Mutations in a minibinder against a Saprospiraceae acyltransferase

The starting design was a helical minibinder of 66 residues, and it had no reliably predicted way of sitting on its target, an acyltransferase from a Saprospiraceae bacterium. All structures and outcomes here were computed, and none was checked by experiment.

Target sequence: MPRKTSIMRWMVIHDLFRFQFVKLLRGNKLKAGGWNALGPGSVFTLAGSLEVGYRTSFGRLVYVHVLGSVKLGSHCFINDCVRIVCHEHIEMGDNVLIASGVSIYDHDHSSELRSGSLVFEGYTTAPIRIGSNVWIGDKAILLKGVSIGDNTIIGAGSVVTSNIPANCVAAGNPCRKIREINELP

Starting design: MISKKELAELLFGDDKEGQEQMLIFLNDFGDISRDDMIKLVKHFLSSGFFPEYTDNAEKVLKYLES

The predicted pose of the binder on its target:
């Protein structure tokens, strides 16, 4: 085939090549299970460690900043413009879909007053745990210390500040369970 | 030490589209060291994605490691 066919290869496999090169540059800080893709403009800033399972992939303009540890299972998709900023620990199971623009933060500024004025005294942290087969809708925000059970859907725009049980749909700010997801016969 | 542009040119030779795409790719990473270039060219060779450019890549690797 002529060299024009090479452009189609670039478009299809470019994201696989990108992830592999990022992994080489990050050394032991990035462990991966294989067949991982990374879209353009995405940045991994790894002072701590990132582990990514088999066939877990990232879209464009994804920002992952790890001071502690992040563990993502297999067959996950982290869509465009997602931000994961981990000070302590964030983990998710398998088959998790994180829609565009979701933010995941396991930390918050301390809320202290000094002489009646708000001061910054550092961060508080608490780990985030997301189960398997979880769908998190566009622009949702997950805050420190929350867990989301297996087989759960978080509605778009939700602010998750407390634990969400398995097998449900939850939404809102603050995010609350709306209904159960029933097993099919 | 060769530039990102020179690296892309050496890897792809007369393939101007390949040169341009490699340069766009390299520019995502900011400054890259000689050691990082060596890692890239070794990955380029081992990946199987660019078999038609193996001779170019082997020459570039030899230059970078000398």
């Amino acid at each position: 085939m002529p060299r024009k066919t090479s452009i189609m290869r670039w478009m299809v496999i470019h994201d696989l090549f990108r992830f592999q090169f990022v992994k080489l540059l990050r050394g032991n800080k990035l462990k991966a299970g294989g067949w991982n893709a990374l879209g353009p403009g995405s940045v991994f800033t790894l002072a701590g460690s990132l582990e990514v399972g088999y066939r877990t992939s990232f879209g464009r303009l994804v920002y992952v900043h790890v001071l502690g540890s992040v563990k993502l299972g297999s067959h996950c998709f982290i869509n465009d413009c997602v931000r994961i900023v981990c000070h302590e620990h964030i983990e998710m199971g398998d088959n998790v879909l994180i829609a565009s623009g979701v933010s995941i933060y396991d930390h918050d500024h301390s809320s202290e007053l000094r002489s009646g004025s708000l001061v910054f005294e550092g961060y508080t942290t608490a780990p985030i745990r997301i189960g398997s087969n979880v769908w998190i809708g566009d622009k949702a925000i997950l805050l420190k210390g929350v867990s989301i059970g297996d087989n759960t859907i978080i509605g778009a725009g939700s602010v998750v500040t407390s634990n969400i049980p398995a097998n449900c749909v939850a939404a809102g700010n603050p995010c609350r369970k709306i209904r159960e997801i029933n097993e099919l016969p | 030490m060769i530039s990102k542009k020179e690296l892309a040119e050496l890897l792809f030779g007369d393939d101007k589209e390949g040169q341009e795409q490699m340069l766009i790719f390299l520019n995502d990473f900011g400054d890259i060291s000689r050691d990082d270039m060596i890692k890239l060219v070794k990955h380029f060779l081992s990946s199987g994605f660019f078999p038609e450019y193996t001779d170019n890549a082997e020459k570039v690797l030899k230059y970078l490691e000398s």

Each variant was compared with the reference, meaning the best design up to that point, and mutations were carried forward only when a variant became the reference. Mutated positions always belong to the binder.

The first variant carried F25L, in helix 2. With the starting design's placement uncertain, no contacts could be assigned to F25 or any other original residue. The predicted effect on binding was neutral. The leucine did settle against the target's H14, F17 and R18, but this brought no clear advantage, and the reference stayed.

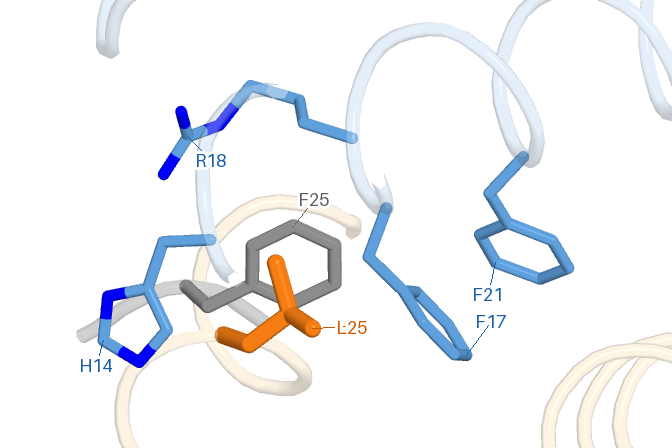
F25L with target H14, F17, R18 and F21; in the close-ups the old side chain is gray, the new one orange and the target's residues blue. Dashes in these pictures mark polar contacts in a single prediction; the description keeps to bonds found in a majority of the models.

G18E put an acidic side chain in place of a helix 2 glycine with no known partner. For the binder in complex with the target, this was predicted to be an affinity-neutral change. Glutamate generally suits a helix better than glycine, but the binder's position remained unresolved.

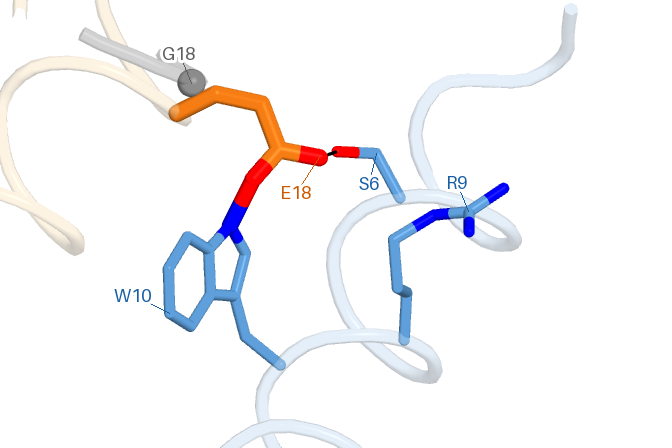
G18E with target S6, R9 and W10.

L40F in helix 3 was combined with Y53E in a loop, both at positions without established contacts. The variant was predicted to engage the target about as strongly as the reference did. The binder's F40 lay against the target's F17 and F21, a reasonable setting for an aromatic ring, while its E53 found no lasting partner. Neither mutation was kept.

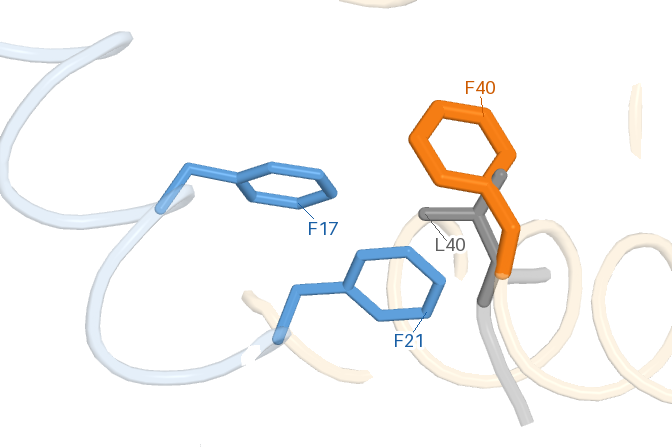
L40F with target F17 and F21.

D28M exchanged a helix 2 aspartate, whose surroundings were uncertain, for an uncharged, flexible side chain. Put simply, the mutation was predicted to make the binder stick less tightly. The variant had no dependable placement either, so the lost charge was only a possible cause.

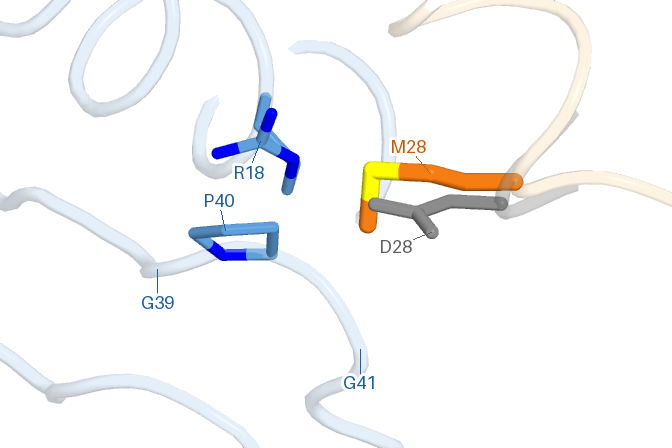
D28M with target R18, G39, P40 and G41.

F25Y and the loop mutation F49I replaced two phenylalanines with no assigned contacts. Predicted binding strength seemed lower than for the reference. One mutation added a hydroxyl and the other removed a ring, but without a trustworthy complex neither could be singled out.

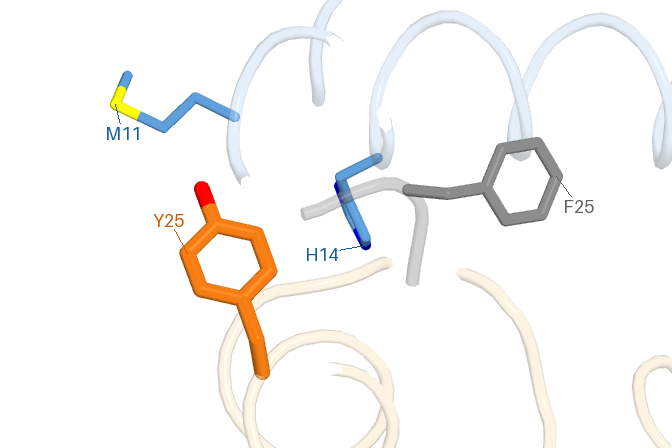
F25Y with target M11 and H14, the old binder superposed on the variant's pose.

F25N put a small polar amide at the same helix 2 position. Its computed effect on binding was negative. Asparagine offers little hydrophobic surface and is a poor helix former, either of which might have mattered, though no reliable contacts were available to check this.

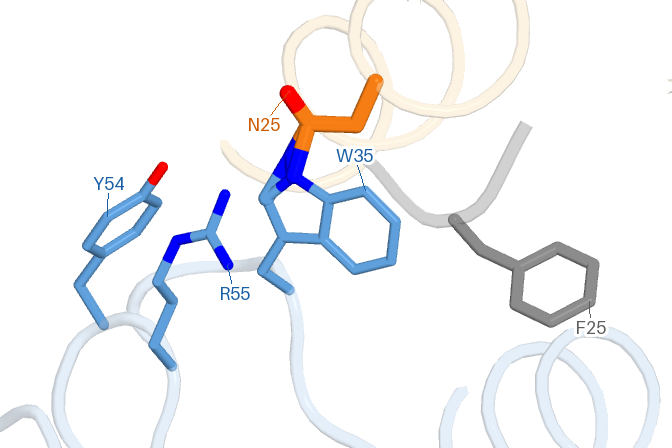
F25N with target W35, Y54 and R55, the old binder superposed on the variant's pose.

Y53F removed the hydroxyl from the loop tyrosine, whose partners were unknown. In the modelled complex, this was an affinity-neutral change. The binder still had no settled position, so the result said little about the hydroxyl's role.

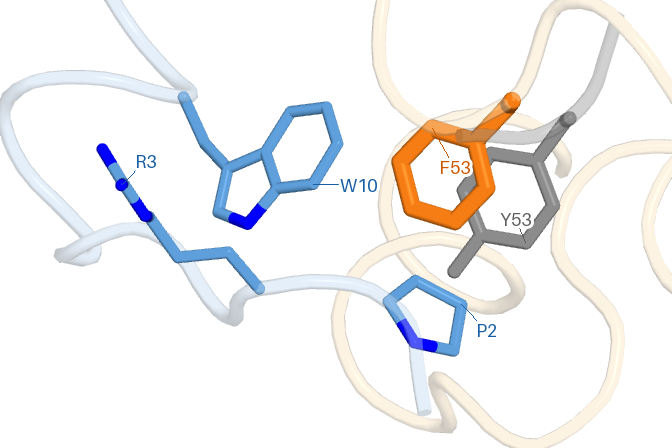
Y53F with target P2, R3 and W10.

E52N swapped the neighboring loop glutamate, also without assigned contacts, for a shorter, neutral residue. The variant was expected to engage the target about as strongly as the reference did. Removing this charge left the docking uncertain.

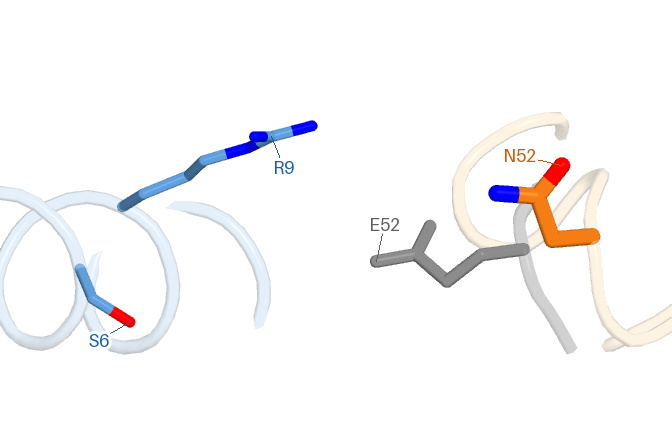
E52N with target S6 and R9.

F25W enlarged the helix 2 ring, while F50R replaced a loop phenylalanine with a positive charge. Neither original residue had a defined partner. The pair was predicted to make the binder stick less tightly. No credible placement emerged to show whether the bulk, the charge or both were responsible, and the starting design remained the reference.

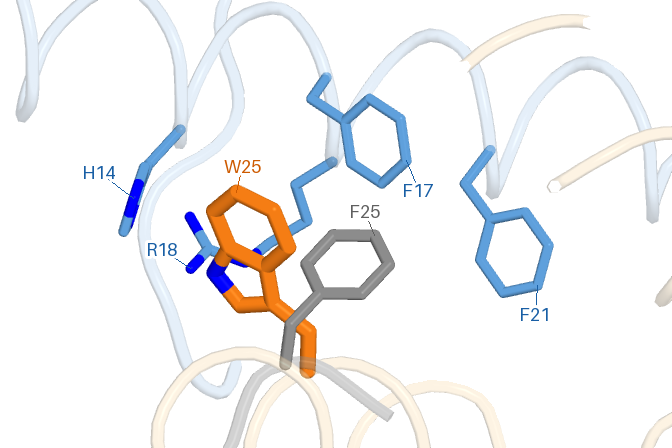
F25W with target H14, F17, R18 and F21.

H43L replaced a helix 3 histidine, with no contacts that could be trusted, by an aliphatic side chain. Predicted binding strength seemed far higher than for the reference. The binder now had a defined position, with its L43 against F17, Q20 and F21 on a target helix. Leucine probably suited this largely hydrophobic patch better than a polar imidazole, which is costly to bury without hydrogen bond partners. This variant became the reference.

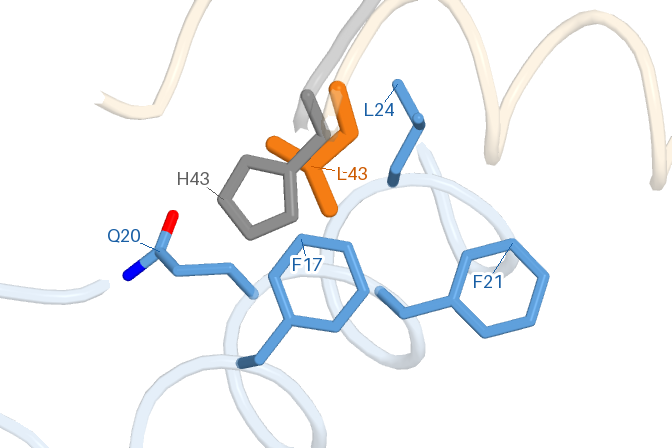
H43L with target F17, Q20, F21 and L24.

F25L was then tried with Y63E, in helix 4. In the reference, the binder's F25 touched the target's H14, F17, R18 and F21, while its Y63 had no consistent contact. The predicted effect on binding was positive. The leucine kept H14, F17 and R18 but let go of F21, the binder's F29 gained the target's R18, and E63 stayed off the interface.

A smaller residue at position 25 may have let the helices fit together better, but the gain could not be assigned to either mutation, and F25L alone had been neutral in the starting design. Both were carried forward in the new reference.

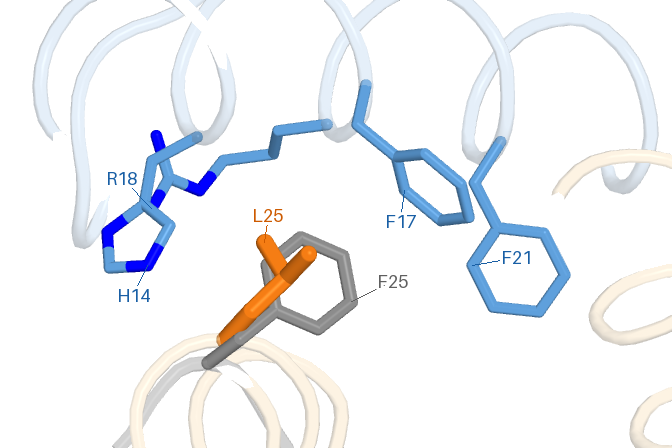
F25L with target H14, F17, R18 and F21.

L43M replaced the leucine that rested on the target's F17, Q20 and F21. For the complex, this was predicted to be a strongly affinity-reducing change. Methionine reached the same residues, while elsewhere the binder's D36 lost the target's L25 and the binder's F49 gained the target's W35. These contacts did not readily explain so large a drop. Possibly the longer, more flexible chain filled the site less snugly than branched leucine.

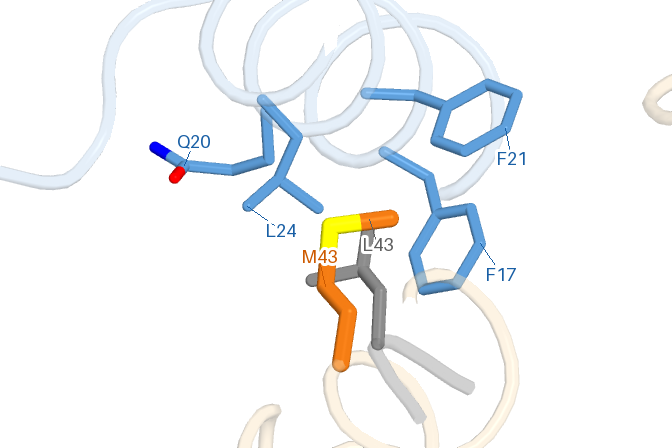
L43M with target F17, Q20, F21 and L24.

F12Y added a hydroxyl to a helix 1 ring that lay against the target's W10. The variant was predicted to engage the target far more strongly than the reference did. Tyrosine kept W10 and also reached the target's H14, forming a hydrogen bond with it. The binder's D15 gained contact and a hydrogen bond with W10, and its E17 met the target's I7. Meanwhile the binder's Q21 gave up its hydrogen bonding to H14, and its I24 lost contact with that histidine.

The likely benefit was a side chain that served both an aromatic and a polar neighbor, along with the rearrangement around it. F12Y joined the reference.

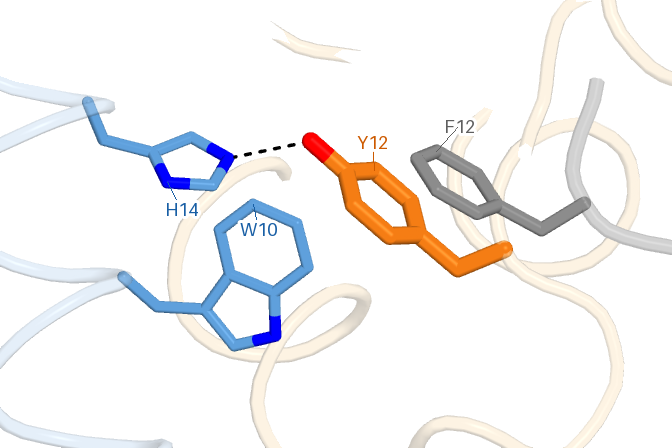
F12Y with target W10 and H14.

E17K reversed the charge of a helix 2 residue touching the target's I7, and F49L shrank a loop residue touching the target's I13, L16 and F17. Together they were predicted to leave the binder sticking much as before. Lysine still met I7, plausibly through its hydrocarbon stem, and leucine kept L16 and F17 but not I13. Both positions appeared tolerant, unless opposing effects had cancelled. The reference was unchanged.

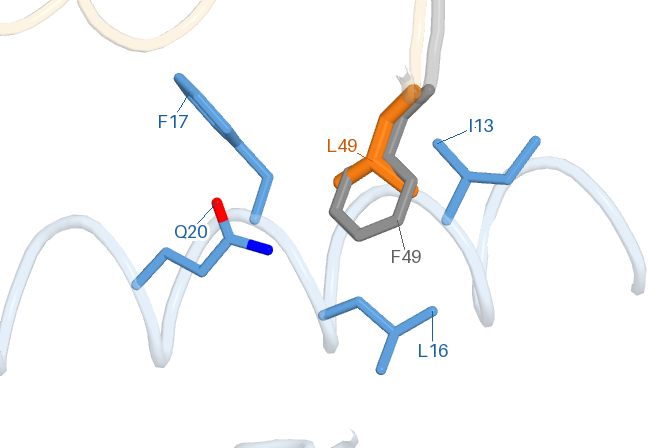
F49L with target I13, L16, F17 and Q20.

L43Y put a large aromatic side chain where leucine met the target's F17, Q20 and F21. Computed binding strength seemed far lower than for the reference. Tyrosine retained F17 and Q20 but lost F21. The binder's M22 also parted from the target's F17, and its D15 no longer rested against the target's W10. Taken with histidine and methionine, this suggested a site that needed leucine's compact shape as well as its hydrophobicity.

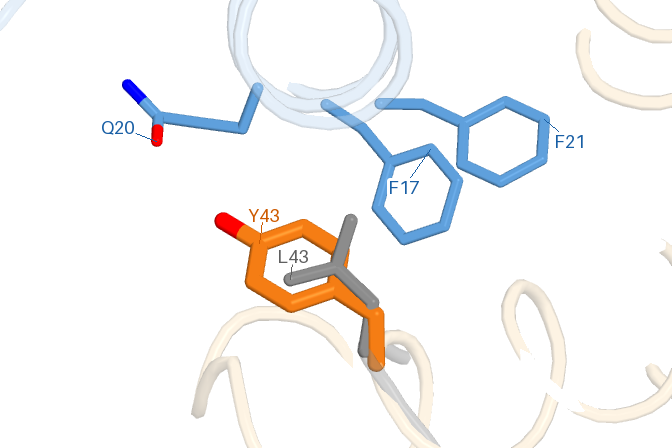
L43Y with target F17, Q20 and F21.

D28L removed an aspartate that formed a salt bridge with the target's R18, touched its P40 and hydrogen bonded to the backbone of its G41. The predicted effect on binding was strongly negative. Leucine touched only G41. The binder's Q21 gained a hydrogen bond to R18 but lost the target's I7 and M11, among other shifts. The carboxylate probably tied the target's helix and loop to the binder in a way no nonpolar side chain could, which also fitted the earlier D28M result.

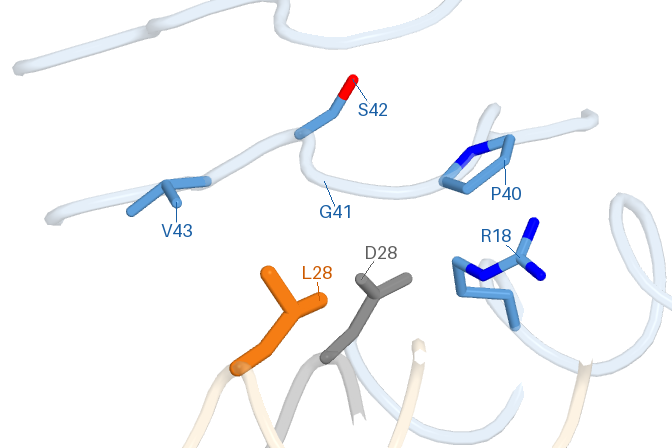
D28L with target R18, P40, G41, S42 and V43.

L40E introduced a charge where a helix 3 leucine lay against the target's F17 and F21. In the modelled complex, this was a sharply affinity-reducing change. The binder no longer had a reliable placement at all. Burying a carboxylate against those rings was probably too costly, whereas phenylalanine had been able to sit there in an earlier variant.

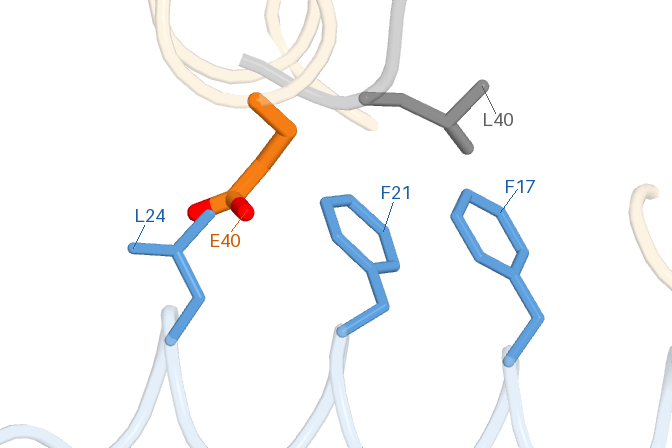
L40E with target F17, F21 and L24, the variant superposed on the earlier design's pose.

E17I was paired with the loop mutation F29M. The glutamate had touched the target's I7, and the phenylalanine the target's F21, V22 and L25. The variant was predicted to engage the target about as strongly as the reference did. Isoleucine added the target's W10 to I7, while methionine kept F21 and V22 but lost the target's L25. Elsewhere, the binder's L43 gained the target's L24, and its D15 and Q21 loosened from W10. Gains and losses may have balanced, and neither mutation was kept.

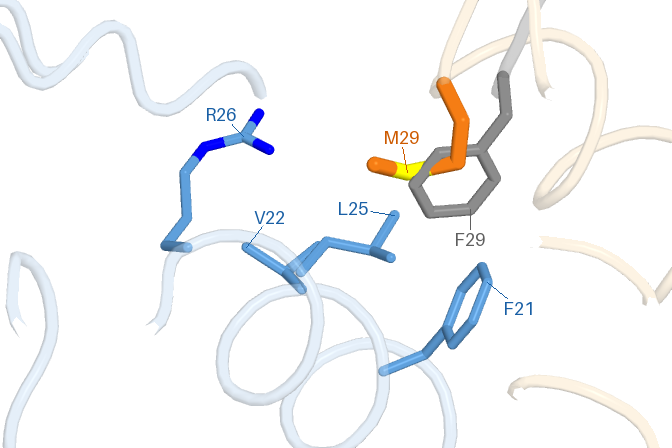
F29M with target F21, V22, L25 and R26.

The best design overall carried F12Y, F25L, H43L and Y63E. It was predicted to bind far better than the starting design, with a confidently modelled interface.

Final design: MISKKELAELLYGDDKEGQEQMLILLNDFGDISRDDMIKLVKLFLSSGFFPEYTDNAEKVLKELES

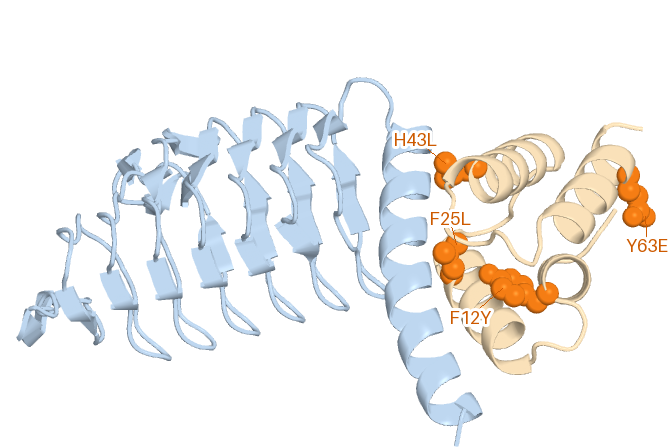
The final complex, with the target pale blue, the binder pale orange and the side chains that differ from the start shown as orange spheres.

The predictions favored a binder that covered the target's largely hydrophobic helical surface from I7 to L25, centered on F17 and F21. There they preferred leucine at binder position 43 and a nonpolar residue at position 40. The binder's M22, L25, F44, F49 and F50 also surrounded the target's F17, while its F29 covered the target's F21, V22 and L25, though most of these were never tested singly.

At the edges, the predictions favored specific polar partners: tyrosine at binder position 12 for the target's W10 and H14, supported by the binder's D15, and aspartate at position 28 for the target's R18 and G41 backbone. Binder positions 17, 29 and 49 appeared more forgiving, on the evidence of paired mutations only. The choices predicted to be worth avoiding were histidine, methionine or tyrosine at 43, a negative charge at 40, a nonpolar replacement at 28 and, less certainly, asparagine at 25.